Nanobody design against a dictyostelid BolA protein

The target was a BolA family protein from Dictyostelia: MQRSFKSLSSLGNQYLKRSFSTASDDAKGNKIRSLLVDQLKPISLDVIDMSGGCGSMYRIDIVSEEFKGKSILNQHRQVNSILKDVIPSLHGLTLNTKAPSTQE

The starting nanobody, numbered sequentially like the target: QVQLQESGGGLVQPGGSLRLSCAASGLISDIEIWSWYRQAPGKERELVATTTSLGGRTQYADSVKGRFTISRDNAKNTVSLQMNSLKPEDTAVYYCNLRAMRGTRLEAYWGQGTQVTVSS

The predicted pose of the binder on its target:
Amino acid sequence: MQRSFKSLSSLGNQYLKRSFSTASDDAKGNKIRSLLVDQLKPISLDVIDMSGGCGSMYRIDIVSEEFKGKSILNQHRQVNSILKDVIPSLHGLTLNTKAPSTQE
Amino acid sequence: QVQLQESGGGLVQPGGSLRLSCAASGLISDIEIWSWYRQAPGKERELVATTTSLGGRTQYADSVKGRFTISRDNAKNTVSLQMNSLKPEDTAVYYCNLRAMRGTRLEAYWGQGTQVTVSS
């Protein structure tokens, strides 16, 4: 949740838990993030709401060891399976999946 | 800003045990992956153990299964690695790694490492 209107705010309140818990402002994005982190333990992940905060279109950039040896199609199928309960509520989903380099 | 500090390394004889700890300070996320990695001289860094904060899913390298246990203390923001039945091939620098959501992106943090030496 990035909408702290008054910042402020907050002097002394530098440990704000609401940006790390399920905030209503991006509840669907947070569900996507938690499912992917738990199931794929990604090396990197970025989940971006492309709908201006409406929660209807997302881009997902993800790198995971679980994708090694899989075609791009099968990597996408794995993500779609993990997100099966979320995808019906989306108007769009863009996936950029990648296995890590073997020379890491 | 998250900072990680490992402790608990040292010299131990084969068959012995050590417990490593890693403490995190700074801002914490509910969506986290904690891992221990190790790097022996002349070798690439390898994953040893990992656990997730939400699902509690653990994974271990085959070479340590049954001997090492990763555990987490949410109240103290620490992760530990109990290492039993240690072998000379476990000799390495062990690194704590945390990946945590910051905004839309997962960010990685590394500790400085602690030496474990197993020798007679």

All structures and binding outcomes here are computational predictions, and none comes from an assay.

The first variant changed I to Q at position 33 in the nanobody's CDR1, which was predicted to strongly disfavor complex formation. The isoleucine had rested against the target's V37 and K41, and with glutamine no reliable binding pose emerged. A polar amide is probably a poor partner for valine and the hydrocarbon stem of lysine. The starting sequence remained the working design.

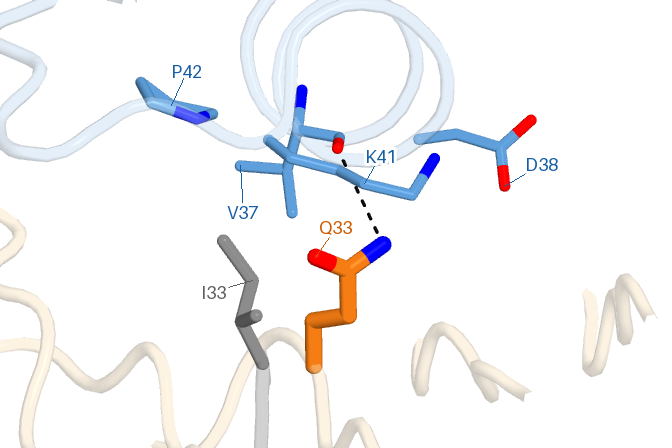
The I to Q mutation at position 33 near target V37, D38, K41 and P42, with the old side chain gray, the new one orange and target residues blue. Only one of the repeated predictions is pictured each time, with dashes for its possible hydrogen bonds; some don't hold up in repeat predictions, and the text doesn't count them.

After G to L at position 103, in CDR3, the binder showed a large predicted loss in affinity. The glycine had only grazed target R33, yet the variant could not be placed with confidence. The loop may need glycine's backbone freedom.

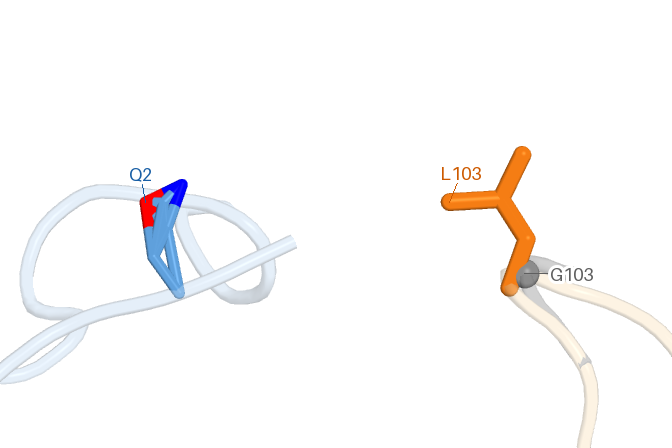
G to L at position 103, with target Q2.

Changing L to I at position 106, also in CDR3, made the modelled interaction much weaker. Leucine had lain against target P42 and L45 and formed a backbone hydrogen bond with L45. The variant had no dependable pose. Isoleucine is equally hydrophobic but branches closer to the backbone, so shape may matter here.

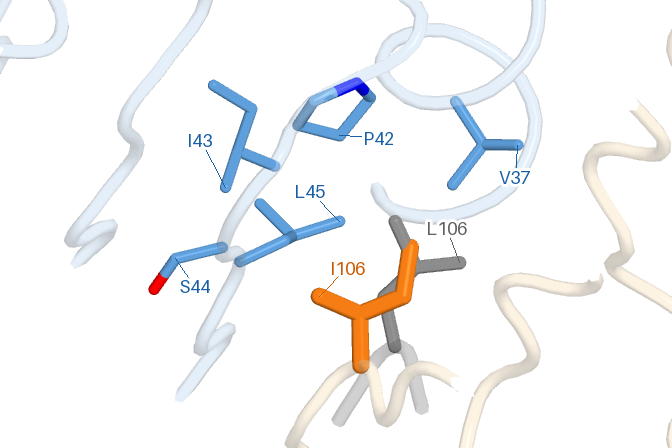
L to I at position 106, beside target V37 and P42 to L45.

The expectation for S to V at position 29, in CDR1, was much weaker binding. The complex became uncertain even though the serine had no lasting contact with the target, so contacts do not explain this result.

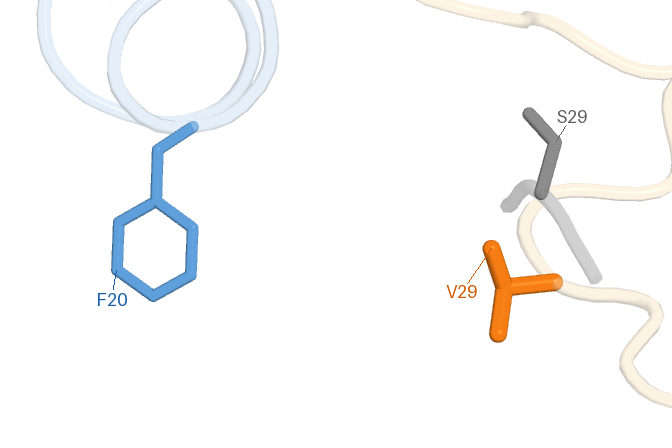
S to V at position 29, with target F20.

Replacing R with P at position 102 was predicted to weigh heavily against complex formation. This CDR3 arginine had not consistently touched the target, but the variant found no convincing pose. Proline restricts the backbone and may have distorted the loop.

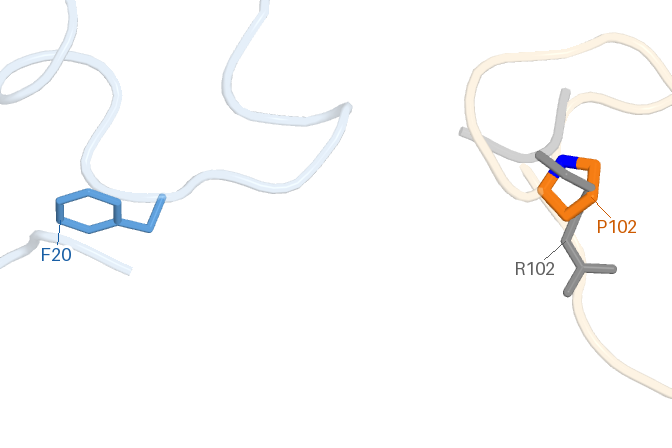
R to P at position 102, with target F20.

With L to T at position 106, computed affinity fell far below the working design's. No trustworthy pose replaced leucine's fit against target P42 and L45. Threonine branches early, like isoleucine, and also offers less hydrophobic surface.

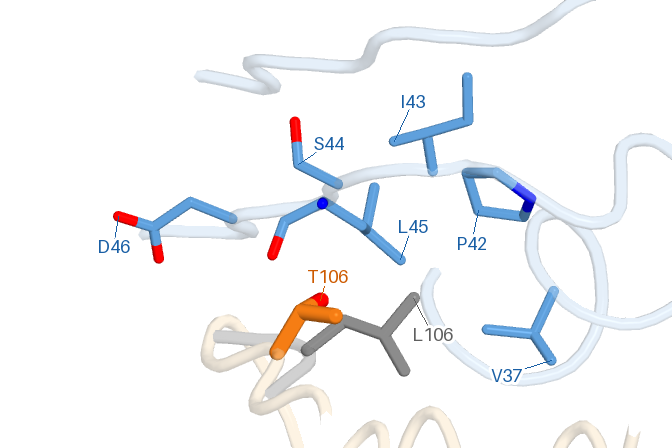
L to T at position 106, overlaid on the earlier pose near target V37 and P42 to D46.

Mutating R to I at position 99, in CDR3, left the predicted interaction far weaker. Arginine had hydrogen-bonded to the backbone of target K41 and P42 and leaned on I43. Isoleucine's side chain cannot donate such bonds, which may be why the binder no longer settled into a clear position.

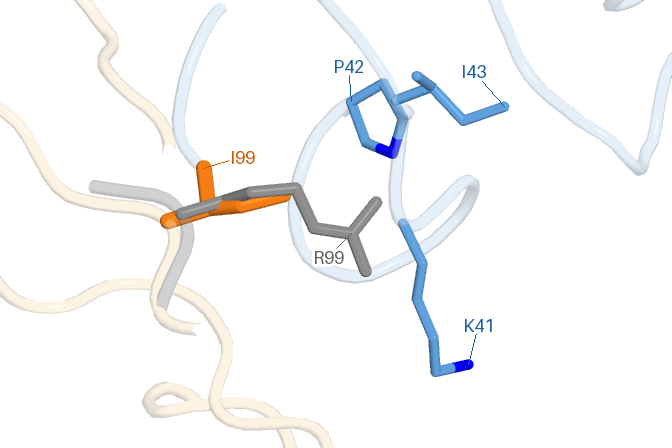
R to I at position 99, overlaid on the earlier pose near target K41, P42 and I43.

Binding was expected to weaken sharply with S to N at position 29. As with valine, the pose became unreliable with no steady contact to lose. Both replacements are larger than serine, so CDR1 might need a small residue here to hold its shape.

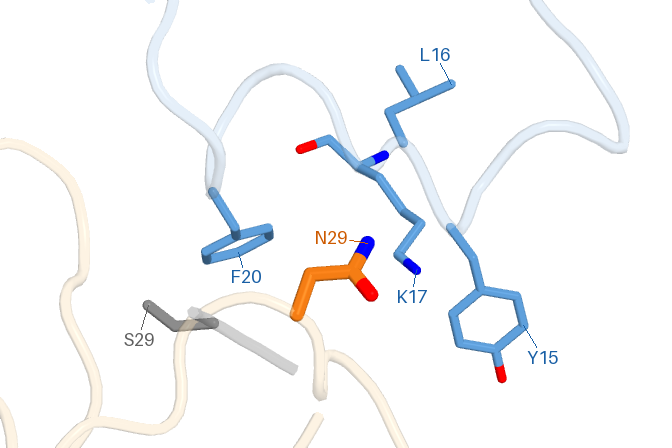
S to N at position 29, overlaid on the earlier pose with target Y15, L16, K17 and F20.

The next variant combined R to D at position 99, G to S at position 103 and L to E at position 106, and appeared to strongly disfavor the modelled complex. It gave no credible pose. Acids replaced both the donor to the target's K41 and P42 backbone and the leucine against P42 and L45, but the blame cannot be divided among the mutations.

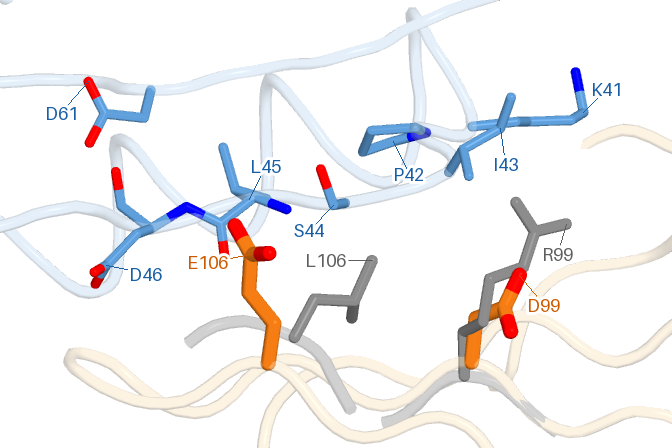
L to E at position 106 and R to D at position 99, overlaid on the earlier pose near target K41 to D46 and D61.

After L to I at position 54, in CDR2, the binder gained predicted affinity. Both side chains sat against S34 on the target's helix. Isoleucine may fit there more snugly, though the contacts show no difference. This variant became the working design.

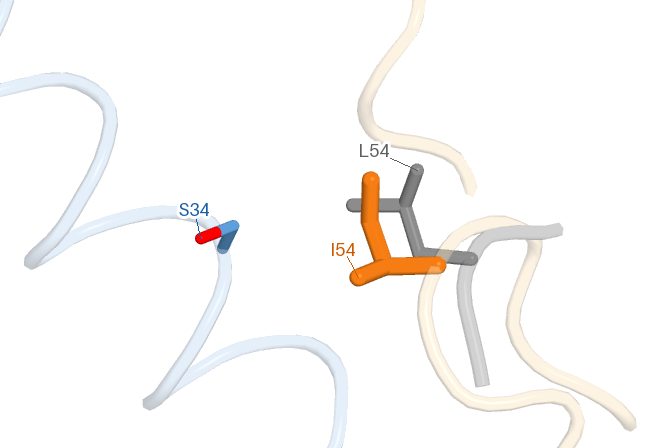
L to I at position 54, beside target S34.

Swapping I for Y at position 33 made the computed interaction much weaker, and no reliable pose remained. Tyrosine's bulky ring and hydroxyl, like glutamine's amide, seem a poor substitute for a compact hydrocarbon against target V37 and K41.

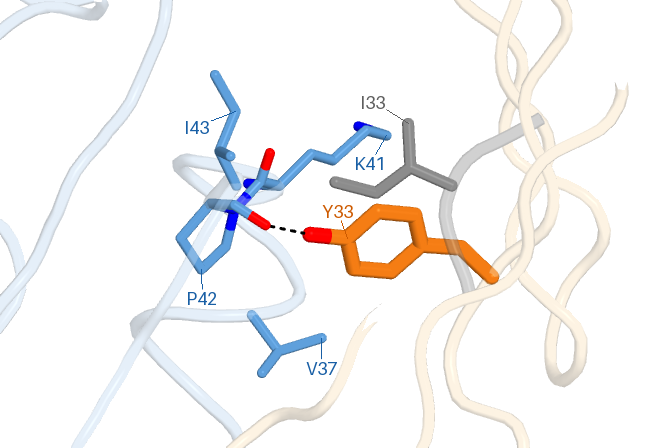
I to Y at position 33, near target V37, K41, P42 and I43.

The prediction for T to V at position 52, in CDR2, was weaker binding. Threonine had touched target D38 and K41 and hydrogen-bonded to D38. Valine lay against V37 and K41 instead, and the backbone hydrogen bond from binder G55 to D38 also disappeared. The two side chains are similar in shape, so the hydroxyl probably anchored this loop.

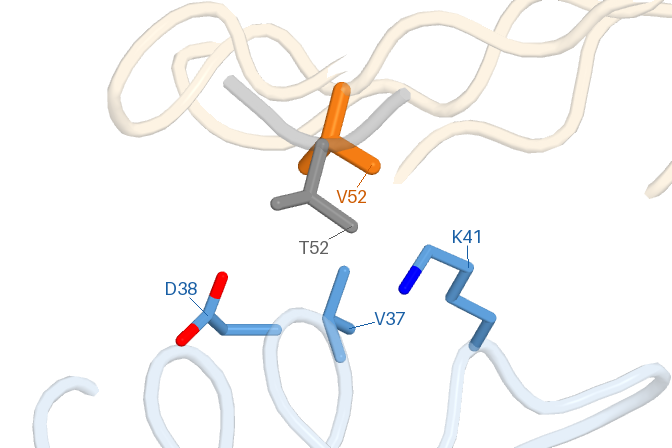
T to V at position 52, near target V37, D38 and K41.

Changing E to N at position 32, in CDR1, was predicted to strongly favor complex formation. Both residues only brushed target V37, so direct contacts do not account for the gain. Removing a negative charge or altering the loop's shape might have helped. The mutation joined the working design.

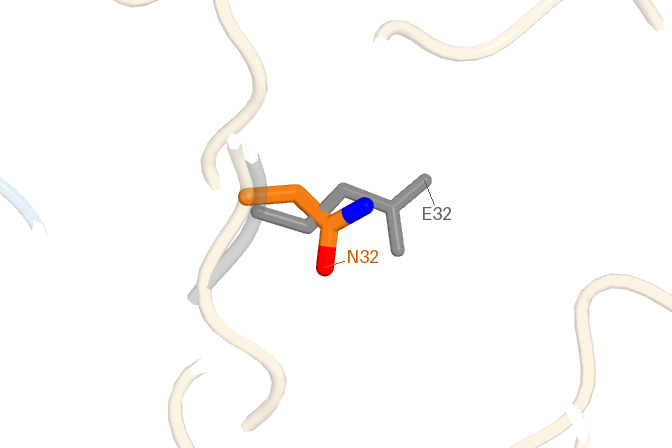
E to N at position 32, with no target residue close enough to draw.

Together, T to D at position 52, I to M at position 54 and L to I at position 106 brought a large loss in modelled affinity. Binder D52 formed a salt bridge with target K41 but traded the hydrogen bond to D38 for a close approach of like charges. Binder R57 lost its salt bridge to D38 and moved near the positive K41. Methionine lay more fully against target S34 and D38, while binder I106 kept the backbone bond to L45 but shifted from P42 to S44. Repulsion plausibly contributed, although the mutation at 106 had already fared badly alone.

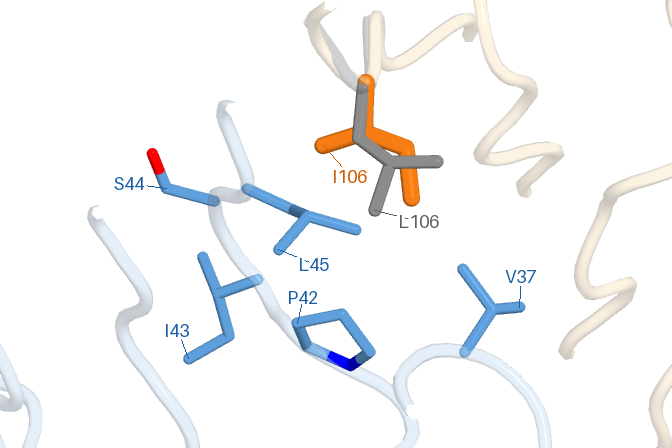
L to I at position 106 in this variant, beside target V37 and P42 to L45.

Combining T to V at position 52, G to L at position 55 and L to E at position 106 made the predicted interaction far weaker, with no well-defined pose. The original residues had hydrogen-bonded to target D38 and held onto P42 and L45. Disturbing both patches may have been too much, though no single cause can be picked out.

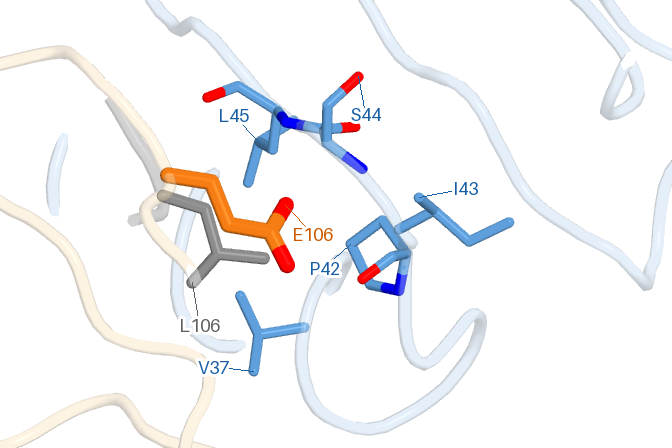
L to E at position 106, overlaid on the earlier pose near target V37 and P42 to L45.

A variant with T to D at position 50, G to S at position 55 and G to D at position 56, all in CDR2, was expected to strengthen binding. Binder D50 kept threonine's contact with target K41 and added a salt bridge. S55 retained the backbone hydrogen bond to target D38 and added another through its hydroxyl. D56 made no lasting contact, where glycine had skimmed D38. Binder R57 exchanged its salt bridge to D38 for a backbone hydrogen bond to K41. Pairing the lysine with an acid is a plausible source of the gain, but it was not isolated. All three mutations entered the working design.

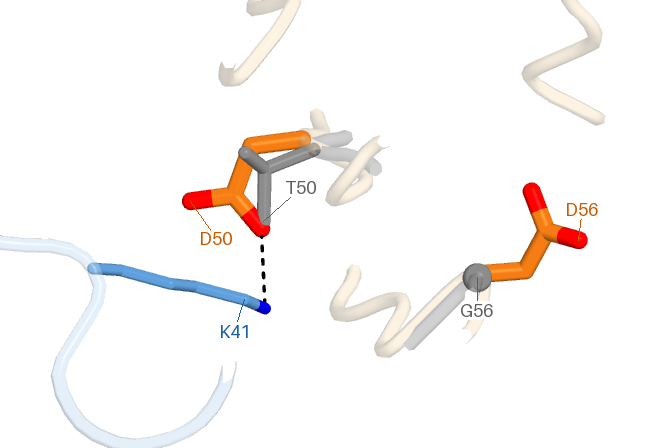
T to D at position 50 and G to D at position 56, with target K41.

Replacing I with K at position 33 strongly disfavored the predicted complex and left its pose unresolved. Lysine would put a positive charge by target V37 and K41. Like the glutamine and tyrosine results, this suggests the spot prefers a compact nonpolar residue.

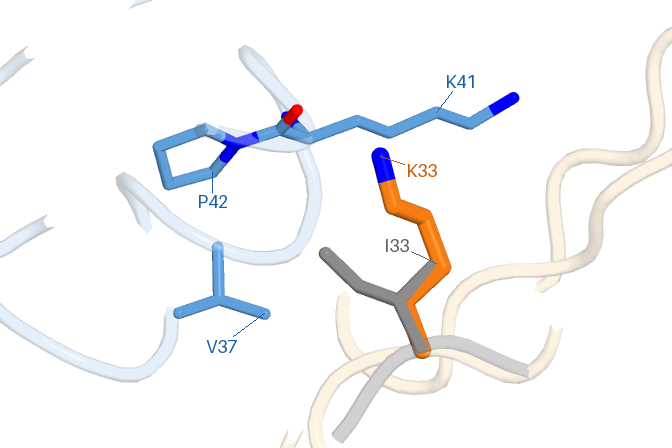
I to K at position 33, overlaid on the earlier pose near target V37, K41 and P42.

After R to H at position 57, in CDR2, computed affinity was about level with the working design's. Histidine preserved arginine's contacts with target Q39 and K41, including the backbone hydrogen bond to K41. It added a bond to the D38 backbone, and binder I54 reached target V37, without evident benefit. The working design kept arginine.

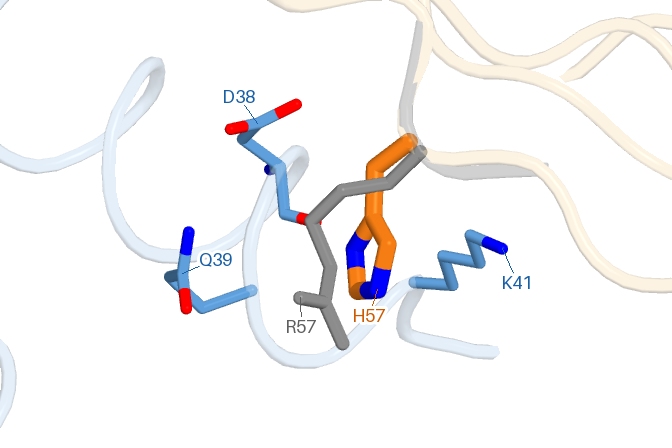
R to H at position 57, near target D38, Q39 and K41.

Reverting S to G at position 55 was predicted to leave binding essentially unchanged. The hydroxyl's bond to target D38 went, while the backbone bond stayed. The earlier CDR2 gain therefore probably came from D50, D56 or both. Serine was retained.

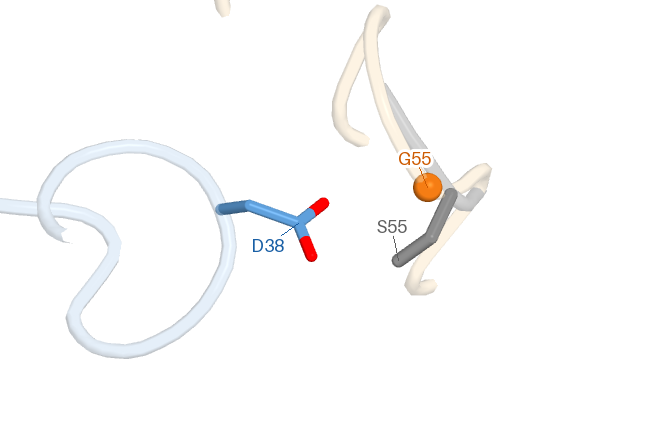
S to G at position 55, beside target D38.

The best design overall carried E to N at position 32, T to D at 50, L to I at 54, G to S at 55 and G to D at 56. It had a confidently modelled interface and was predicted to bind far better than the start.

Its sequence: QVQLQESGGGLVQPGGSLRLSCAASGLISDINIWSWYRQAPGKERELVADTTSISDRTQYADSVKGRFTISRDNAKNTVSLQMNSLKPEDTAVYYCNLRAMRGTRLEAYWGQGTQVTVSS

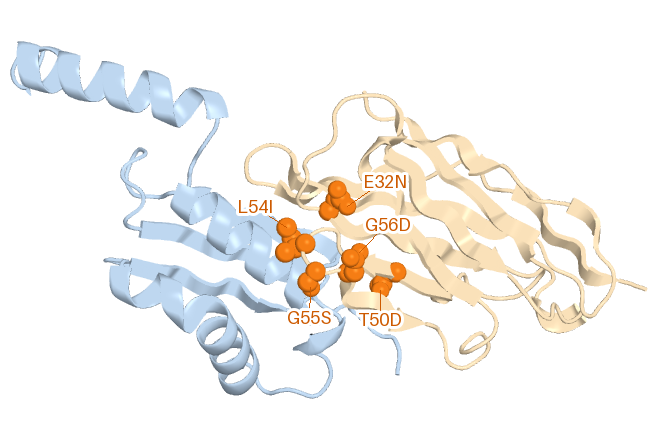
The final complex, with the target pale blue, the binder pale orange and side chains that differ from the start as orange spheres.

The predictions favor a binder that grips both the target's helix, from R33 to Q39, and the following loop and strand, from K41 to V47. On the helix, that means nonpolar side chains: binder I31, I33 and I54 covering S34 and V37, and M101 against R33. Target D38 is best met by hydrogen-bond donors, namely threonine at binder position 52 and the backbone at 55, where serine or glycine serves. Target K41 pairs with an aspartate at 50, while 57 accepts arginine or histidine. Asparagine is favored over glutamate at 32, for reasons the contacts leave open.

Along the loop and strand, the predictions favor leaving CDR3 intact. Binder R99 donates to the backbone of target K41 and P42, and L106 fits against P42 and L45. Binder T104 and R105, never varied, engage target D46, and the backbones of T104 and L106 pair with the strand. They disfavor polar or bulky residues at binder position 33, losing the hydroxyl at 52, and replacing R99 or L106, even with isoleucine. Positions with little direct contact also call for care, since larger residues at 29, proline at 102 and leucine at 103 all brought large predicted losses.